Substitutions in a minibinder against spermidine synthase

The target is spermidine synthase from Actinomycetes, possibly a single domain of it: MDTRAGSSERLLVSAALDSRALPAHVLIGGLGVGFSLAEALVHPLTLDVTVVEVEPAVIDWQRTHLAAFSGHALDDPRVRVVCADLLDWLDVKDGRYDVICVDIDNGPQWTVTDRNAGLYCDTGLARVKKRLAVDGTVAVWSAADDDAFYRRLDAVFGNARCHFLPVRRGEPDVVFVAGR

The starting design is a 68-residue minibinder: MIVRIIIYSKDGKELIVEFPAGNKRIVKVLMQLIRFFRDFDAEYAKKILKELFKYSNIPLKNIEIIEE

Predicted structure:
Amino acid sequence: MDTRAGSSERLLVSAALDSRALPAHVLIGGLGVGFSLAEALVHPLTLDVTVVEVEPAVIDWQRTHLAAFSGHALDDPRVRVVCADLLDWLDVKDGRYDVICVDIDNGPQWTVTDRNAGLYCDTGLARVKKRLAVDGTVAVWSAADDDAFYRRLDAVFGNARCHFLPVRRGEPDVVFVAGR
Amino acid sequence: MIVRIIIYSKDGKELIVEFPAGNKRIVKVLMQLIRFFRDFDAEYAKKILKELFKYSNIPLKNIEIIEE
Repeated sequence: MDTRAGSSERLLVSAALDSRALPAHVLIGGLGVGFSLAEALVHPLTLDVTVVEVEPAVIDWQRTHLAAFSGHALDDPRVRVVCADLLDWLDVKDGRYDVICVDIDNGPQWTVTDRNAGLYCDTGLARVKKRLAVDGTVAVWSAADDDAFYRRLDAVFGNARCHFLPVRRGEPDVVFVAGR
Repeated sequence: MIVRIIIYSKDGKELIVEFPAGNKRIVKVLMQLIRFFRDFDAEYAKKILKELFKYSNIPLKNIEIIEE
């Protein structure tokens, strides 16, 4: 049994990376506790990770009290932290990413801001798709299943799938995955 | 408005955390930590959460453990 802490956040990254044969430039939207970032950094294919976090306080927590939970991930020279809104960052000319992991909300139905809801609609998903490299993968974290979101993801990408991670008790967490 | 979060810890106890609703960033982080703290005894989870709130100077209305 691997560590139980952050298992679904780690799955968010591994589900996107484990299917790859080639090294990856990784974008992670949302820093949170740092579990997904930590998983990206230990993965053998990860070349670098850009982490986009809109809240400076969350970044500060990760440099202080939460640092140990990620193994001090922000100190890794492959990590670039961008304090910005993910939707804004997707419009910035920064090249394309082989993997984009989205963890800015508790799920498409449980967004932190009303603006974030736009990421999970057809136009938002199309913006994500444009930032993916050829054969790139997007993964979206959710605390609950969301059939409407799954269908939108599939409509935009054509190959959506989801991974359910059973929790010790209660409904499973979900990682939605799609490829360019 | 006061947000109330219930964490069901490994030792079967409930950890109640209450804080002002105006910190949505903290709510998101706590929701991610809920899975983390389910693998810990309630006393350990309480200790970590108190330190996080104190260090970040974020108001903590209440944090208590409900015994089984």

The site has a largely hydrophobic side, formed by target Val33, Phe35, Trp61, His65, Leu66 and Phe69, and an acidic side that includes target Glu55, Asp103 and Asp173. The binder's first helix spans both, with Arg25, Lys28 and Arg35 facing the acids, while its second helix lies against target Trp61 and His65. All structures and binding changes here are computed predictions rather than experimental observations. Each variant is made from the best design so far, called the reference, and compared with it.

Changing binder Phe36 to Glu increases predicted affinity. The phenylalanine, on the first helix, rests against target Ala5, Phe35 and Phe69. Glutamate gives up target Phe69, keeps the other contacts and adds a hydrogen bond to the backbone of target Gly6. Binder Arg25 also gains a salt bridge to target Glu53 and hydrogen bonds to the backbone of target Asp103 and Ile104. The new polar contacts plausibly outweigh the lost aromatic one, and this variant becomes the reference.

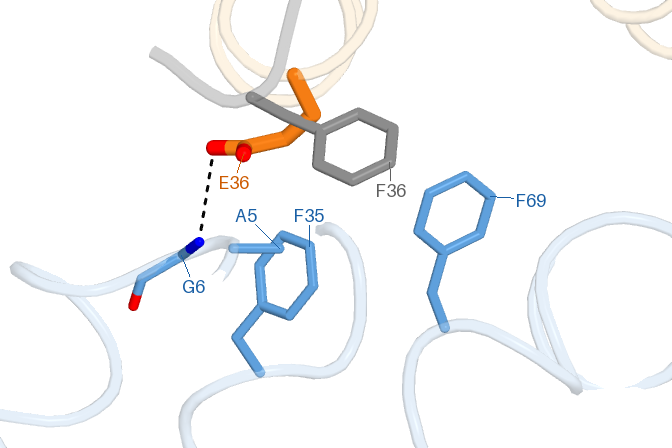
Binder Phe36 to Glu, with the old side chain in gray, the new one in orange, and target Ala5, Gly6, Phe35 and Phe69 in blue. Throughout, dashed lines are the polar contacts of just the one model drawn; only those that persist from model to model count as bonds in the text.

Binder Lys28 to Ala is predicted to impair binding. The lysine reaches from the first helix to form a salt bridge with target Asp103, and lies along target Ile104, Asp105, Asn106 and Val112. Alanine only grazes target Val112. Both the charge and the length of the lysine probably matter against this acidic loop.

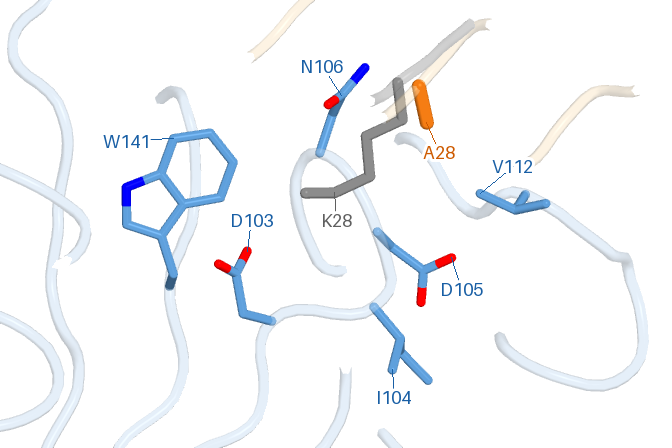
Binder Lys28 to Ala, with target Asp103, Ile104, Asp105, Asn106, Val112 and Trp141.

On the binder's second helix, Ser56 to Asn is expected to hurt. Either residue touches target Trp61 and hydrogen-bonds to it, so the local contacts do not explain the result. Elsewhere, binder Arg25 loses its bond to the backbone of target Asp103 and binder Lys28 leaves target Ile104, which may mean that the larger side chain disturbs the fit.

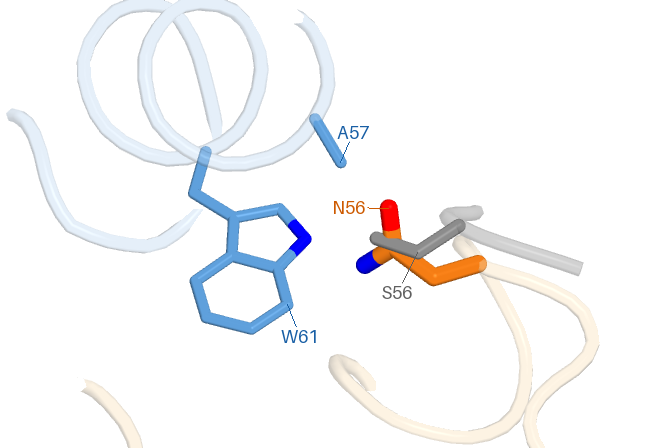
Binder Ser56 to Asn, beside target Ala57 and Trp61.

With binder Leu33 to Tyr and Phe37 to Tyr together, predicted affinity decreases. Leu33, on the first helix, sits among target Val33, Leu66 and Phe69, and tyrosine there loses the valine. In the following loop, binder Tyr37 meets target Phe69 more fully than phenylalanine does. A bulky ring with a hydroxyl may suit this nonpolar patch less well than leucine, but the effects of the two substitutions cannot be separated.

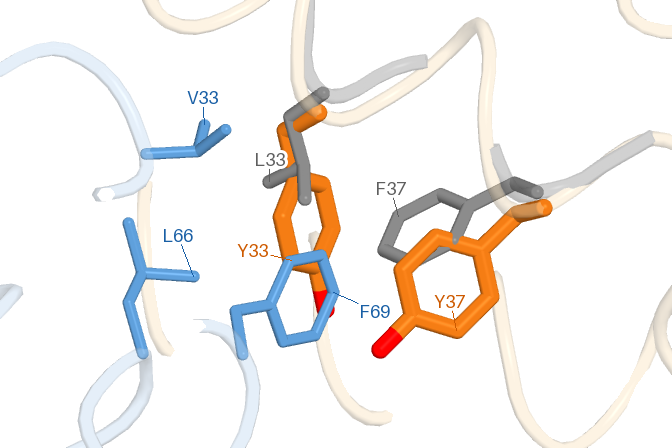
Binder Leu33 to Tyr and Phe37 to Tyr, with target Val33, Leu66 and Phe69.

Binder Arg35 to Leu lowers predicted affinity. The arginine, on the first helix, forms a salt bridge with target Asp173, whereas leucine finds no lasting partner. Binder Leu33 also loses touch with target Leu66 and Phe69, although binder Ile58 gains contact with target Trp61. The charge pair probably helps hold this end of the helix in place.

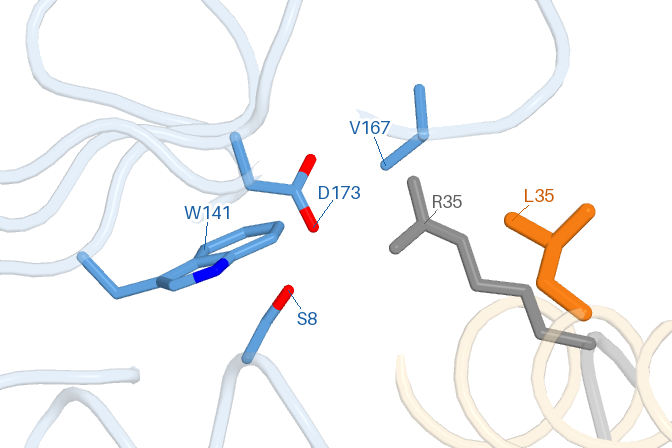
Binder Arg35 to Leu, near target Ser8, Trp141, Val167 and Asp173.

Binder Ile26 to Leu, early in the first helix, is predicted to impair binding. Isoleucine touches target Glu55 and Trp61, while leucine keeps only the glutamate. Binder Arg25 also loses its hydrogen bond to the backbone of target Ile104. Since the two side chains are the same size, the position of the branch seems to decide whether the tryptophan is reached.

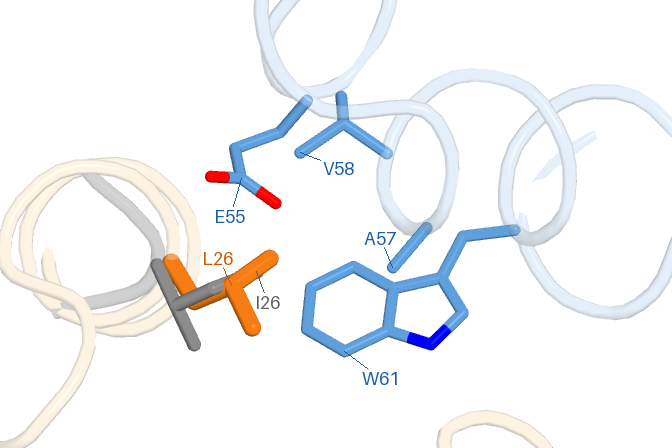
Binder Ile26 to Leu, with target Glu55, Ala57, Val58 and Trp61.

Combining binder Glu36 to Asp with Tyr55 to Asp is expected to hurt. The shorter Asp36 stays against target Phe35 but loses target Ala5 and the bond to target Gly6, and its charge lies near that of target Glu9. On the second helix, binder Asp55 still touches target His65, though with no ring to offer. Binder Arg25 switches its salt bridge from target Glu53 to Glu55 and loses its bonds to the target backbone. Either substitution could be responsible.

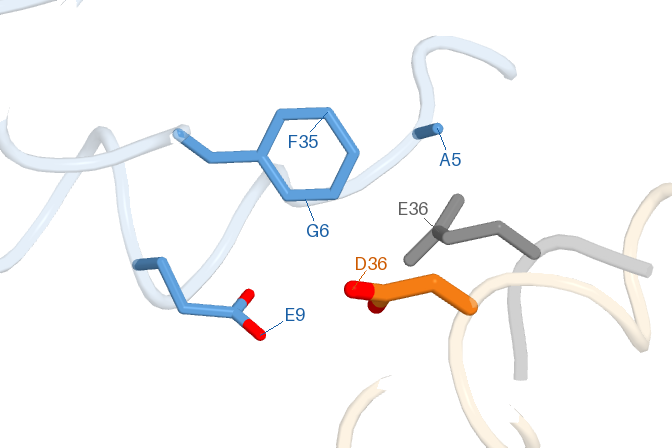
Binder Glu36 to Asp, with target Ala5, Gly6, Glu9 and Phe35.

Binder Asn23 to Lys leaves predicted affinity about the same. This residue, in the loop before the first helix, trades a hydrogen bond with target Glu55 for a salt bridge to the same partner. One polar contact apparently serves as well as the other, and the reference keeps Asn23.

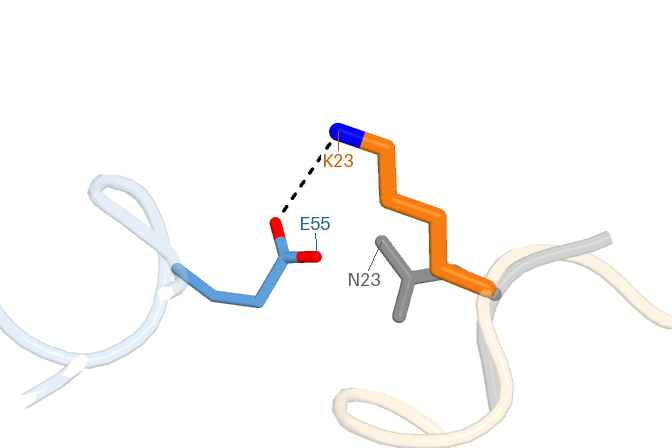
Binder Asn23 to Lys, beside target Glu55.

When binder Arg25 is changed to Gln, predicted affinity decreases. The arginine pairs with target Glu53, lies against target Val54 and Glu55, and bonds to the backbone of target Asp103 and Ile104. Glutamine retains only the contact with target Glu55, and binder Gln32 loses its hydrogen bond to target Asp103. Gains elsewhere, including a salt bridge from binder Arg35 to target Glu9, do not compensate. A shorter, neutral side chain is likely a poorer match for these acidic surroundings.

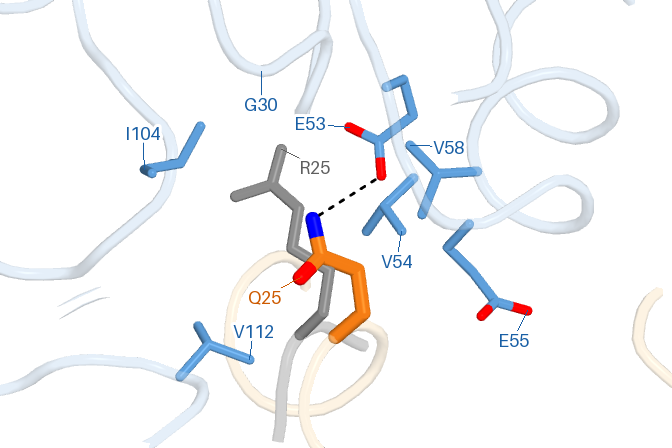
Binder Arg25 to Gln, with target residues including Glu53, Val54, Glu55 and Ile104.

In the binder's first strand, Tyr8 to Pro is predicted to improve binding. The tyrosine leans on target Arg169, while proline has no persistent contact with the target. Elsewhere, binder Lys28 settles against target Asp103 and bonds to the backbone of target Asp105, and binder Gln32 bonds to the backbone of target Val33. In exchange, binder Asn23, Lys24 and Arg25 lose interactions with target Glu55, Val112 and Glu53, respectively. Proline usually suits strands poorly, so the benefit may be indirect, through how the first helix sits. This variant becomes the reference, carrying Pro8 and Glu36.

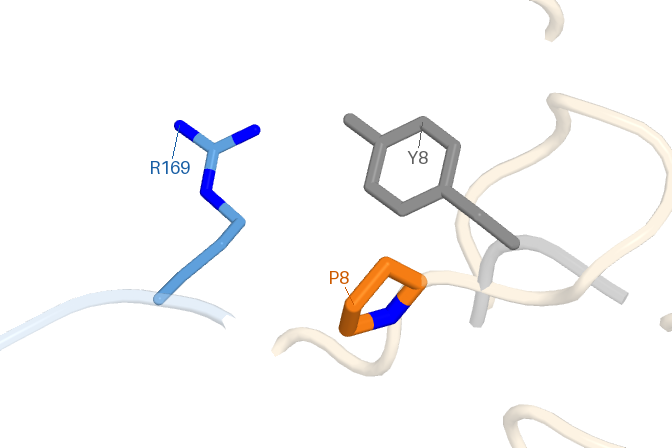
Binder Tyr8 to Pro, beside target Arg169.

Binder Arg38 to Leu, in the loop after the first helix, is expected to hurt. The arginine has no stable partner, and leucine gains a contact with target Arg168. However, binder Lys28 and Gln32 lose their new bonds to the target backbone, while the earlier contacts of binder Asn23, Lys24 and Arg25 return. The added contact may be worth less than the arrangement it displaces.

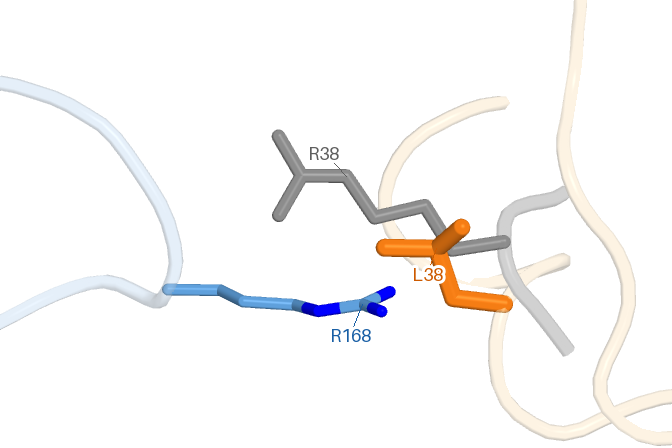
Binder Arg38 to Leu, beside target Arg168.

Pairing binder Met31 to Ile with Tyr55 to Glu decreases predicted affinity. Met31, on the first helix, only brushes target Asn106, and isoleucine makes no regular contact. Binder Tyr55 covers target Thr64 and His65, whereas glutamate keeps just the histidine and hydrogen-bonds to it. The whole binder shifts, its Glu14 pairing with target Arg169 and its Lys28 losing the salt bridge to target Asp103. That loss may explain the result, but it cannot be assigned to either substitution alone.

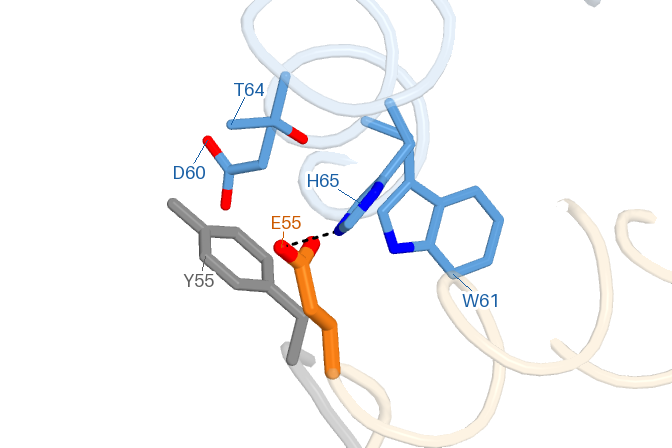
Binder Tyr55 to Glu, with target Asp60, Trp61, Thr64 and His65.

Binder Asp39 to Pro is predicted to impair binding. Neither residue at this loop position engages the target, so direct contacts offer no explanation. As with Arg38 to Leu, binder Lys28 and Gln32 lose their bonds to the target backbone. Proline restricts backbone geometry and may change how the loop positions the first helix.

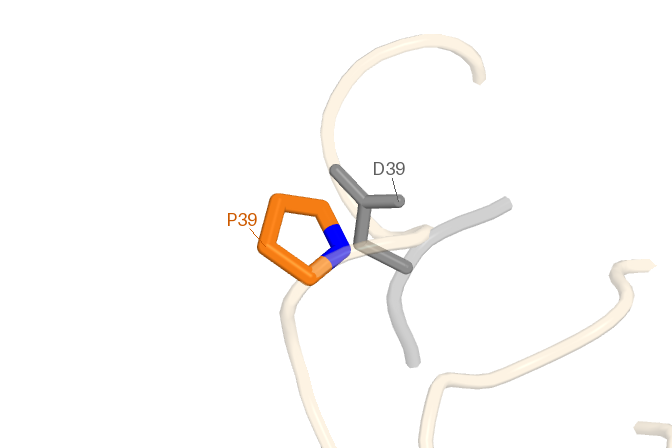
Binder Asp39 to Pro, with no target residue near enough to be drawn.

Binder Val29 to Thr together with Ile48 to Leu is expected to help. Threonine, similar in shape to valine, keeps the same contacts from the first helix to target Gly32, Val58 and Trp61. On the second helix, binder Leu48 reaches target Phe69, where isoleucine has no consistent contact, and binder Leu30 now meets target Trp61. Fuller coverage of these aromatic residues is a plausible cause, though neither substitution is tested alone. Both enter the reference.

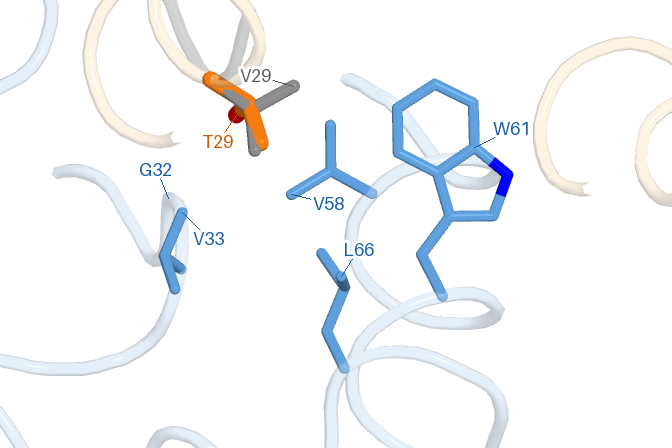
Binder Val29 to Thr, with target Gly32, Val33, Val58, Trp61 and Leu66.

Trimming binder Tyr55 to Ala decreases predicted affinity. The ring lies across target Thr64 and His65, while alanine scarcely reaches the histidine. Binder Leu48 also comes away from target Phe69, and binder Ser56 fits less closely against target Trp61. The tyrosine therefore seems to help seat the second helix, which agrees with the poorer predictions for the paired variants that put Asp or Glu here.

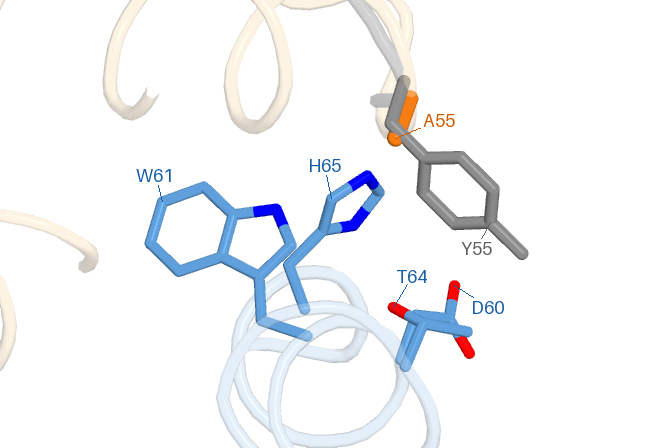
Binder Tyr55 to Ala, with target Asp60, Trp61, Thr64 and His65.

The best design overall carries Tyr8 to Pro, Val29 to Thr, Phe36 to Glu and Ile48 to Leu. It is predicted to bind far better than the starting design, and its interface is modelled with confidence.

Its sequence is: MIVRIIIPSKDGKELIVEFPAGNKRIVKTLMQLIREFRDFDAEYAKKLLKELFKYSNIPLKNIEIIEE

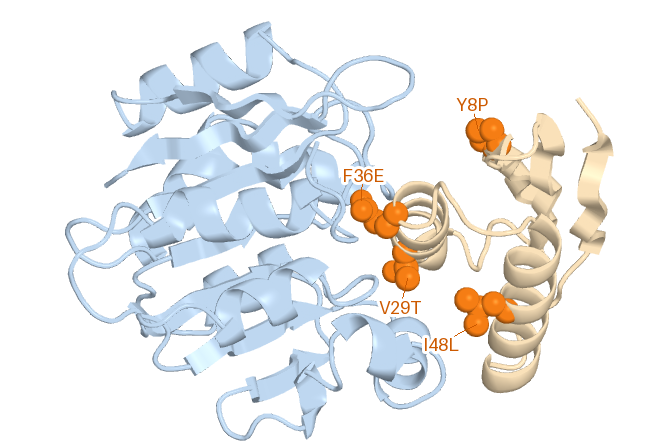
The final complex, with the target in pale blue, the binder in pale orange and the side chains that differ from the start as orange spheres.

On the acidic side of this target, the predictions favor long, positive side chains on the binder's first helix: Arg25 beside target Val54 and Glu55, Lys28 paired with target Asp103, and Arg35 paired with target Asp173. Polar side chains that reach the target backbone accompany them, with binder Gln32 bonding to target Val33 and binder Glu36 to target Gly6. At position 36, glutamate is preferred to phenylalanine.

On the hydrophobic side, the predictions favor a close fit of shape. Binder Ile26, Thr29, Leu30, Leu52, Ile58 and a small, hydrogen-bonding Ser56 surround target Trp61. Nonpolar binder Leu33, Phe37 and Leu48 cover target Phe69, and the ring of binder Tyr55 lies over target Thr64 and His65.

The predictions argue against neutralizing the binder's charges at 25, 28 or 35, removing the ring at 55, and even the conservative changes Ile26 to Leu and Ser56 to Asn. They also disfavor tyrosines at 33 and 37 together, as well as leucine at 38 or proline at 39, loop positions whose original side chains have no lasting contact with the target.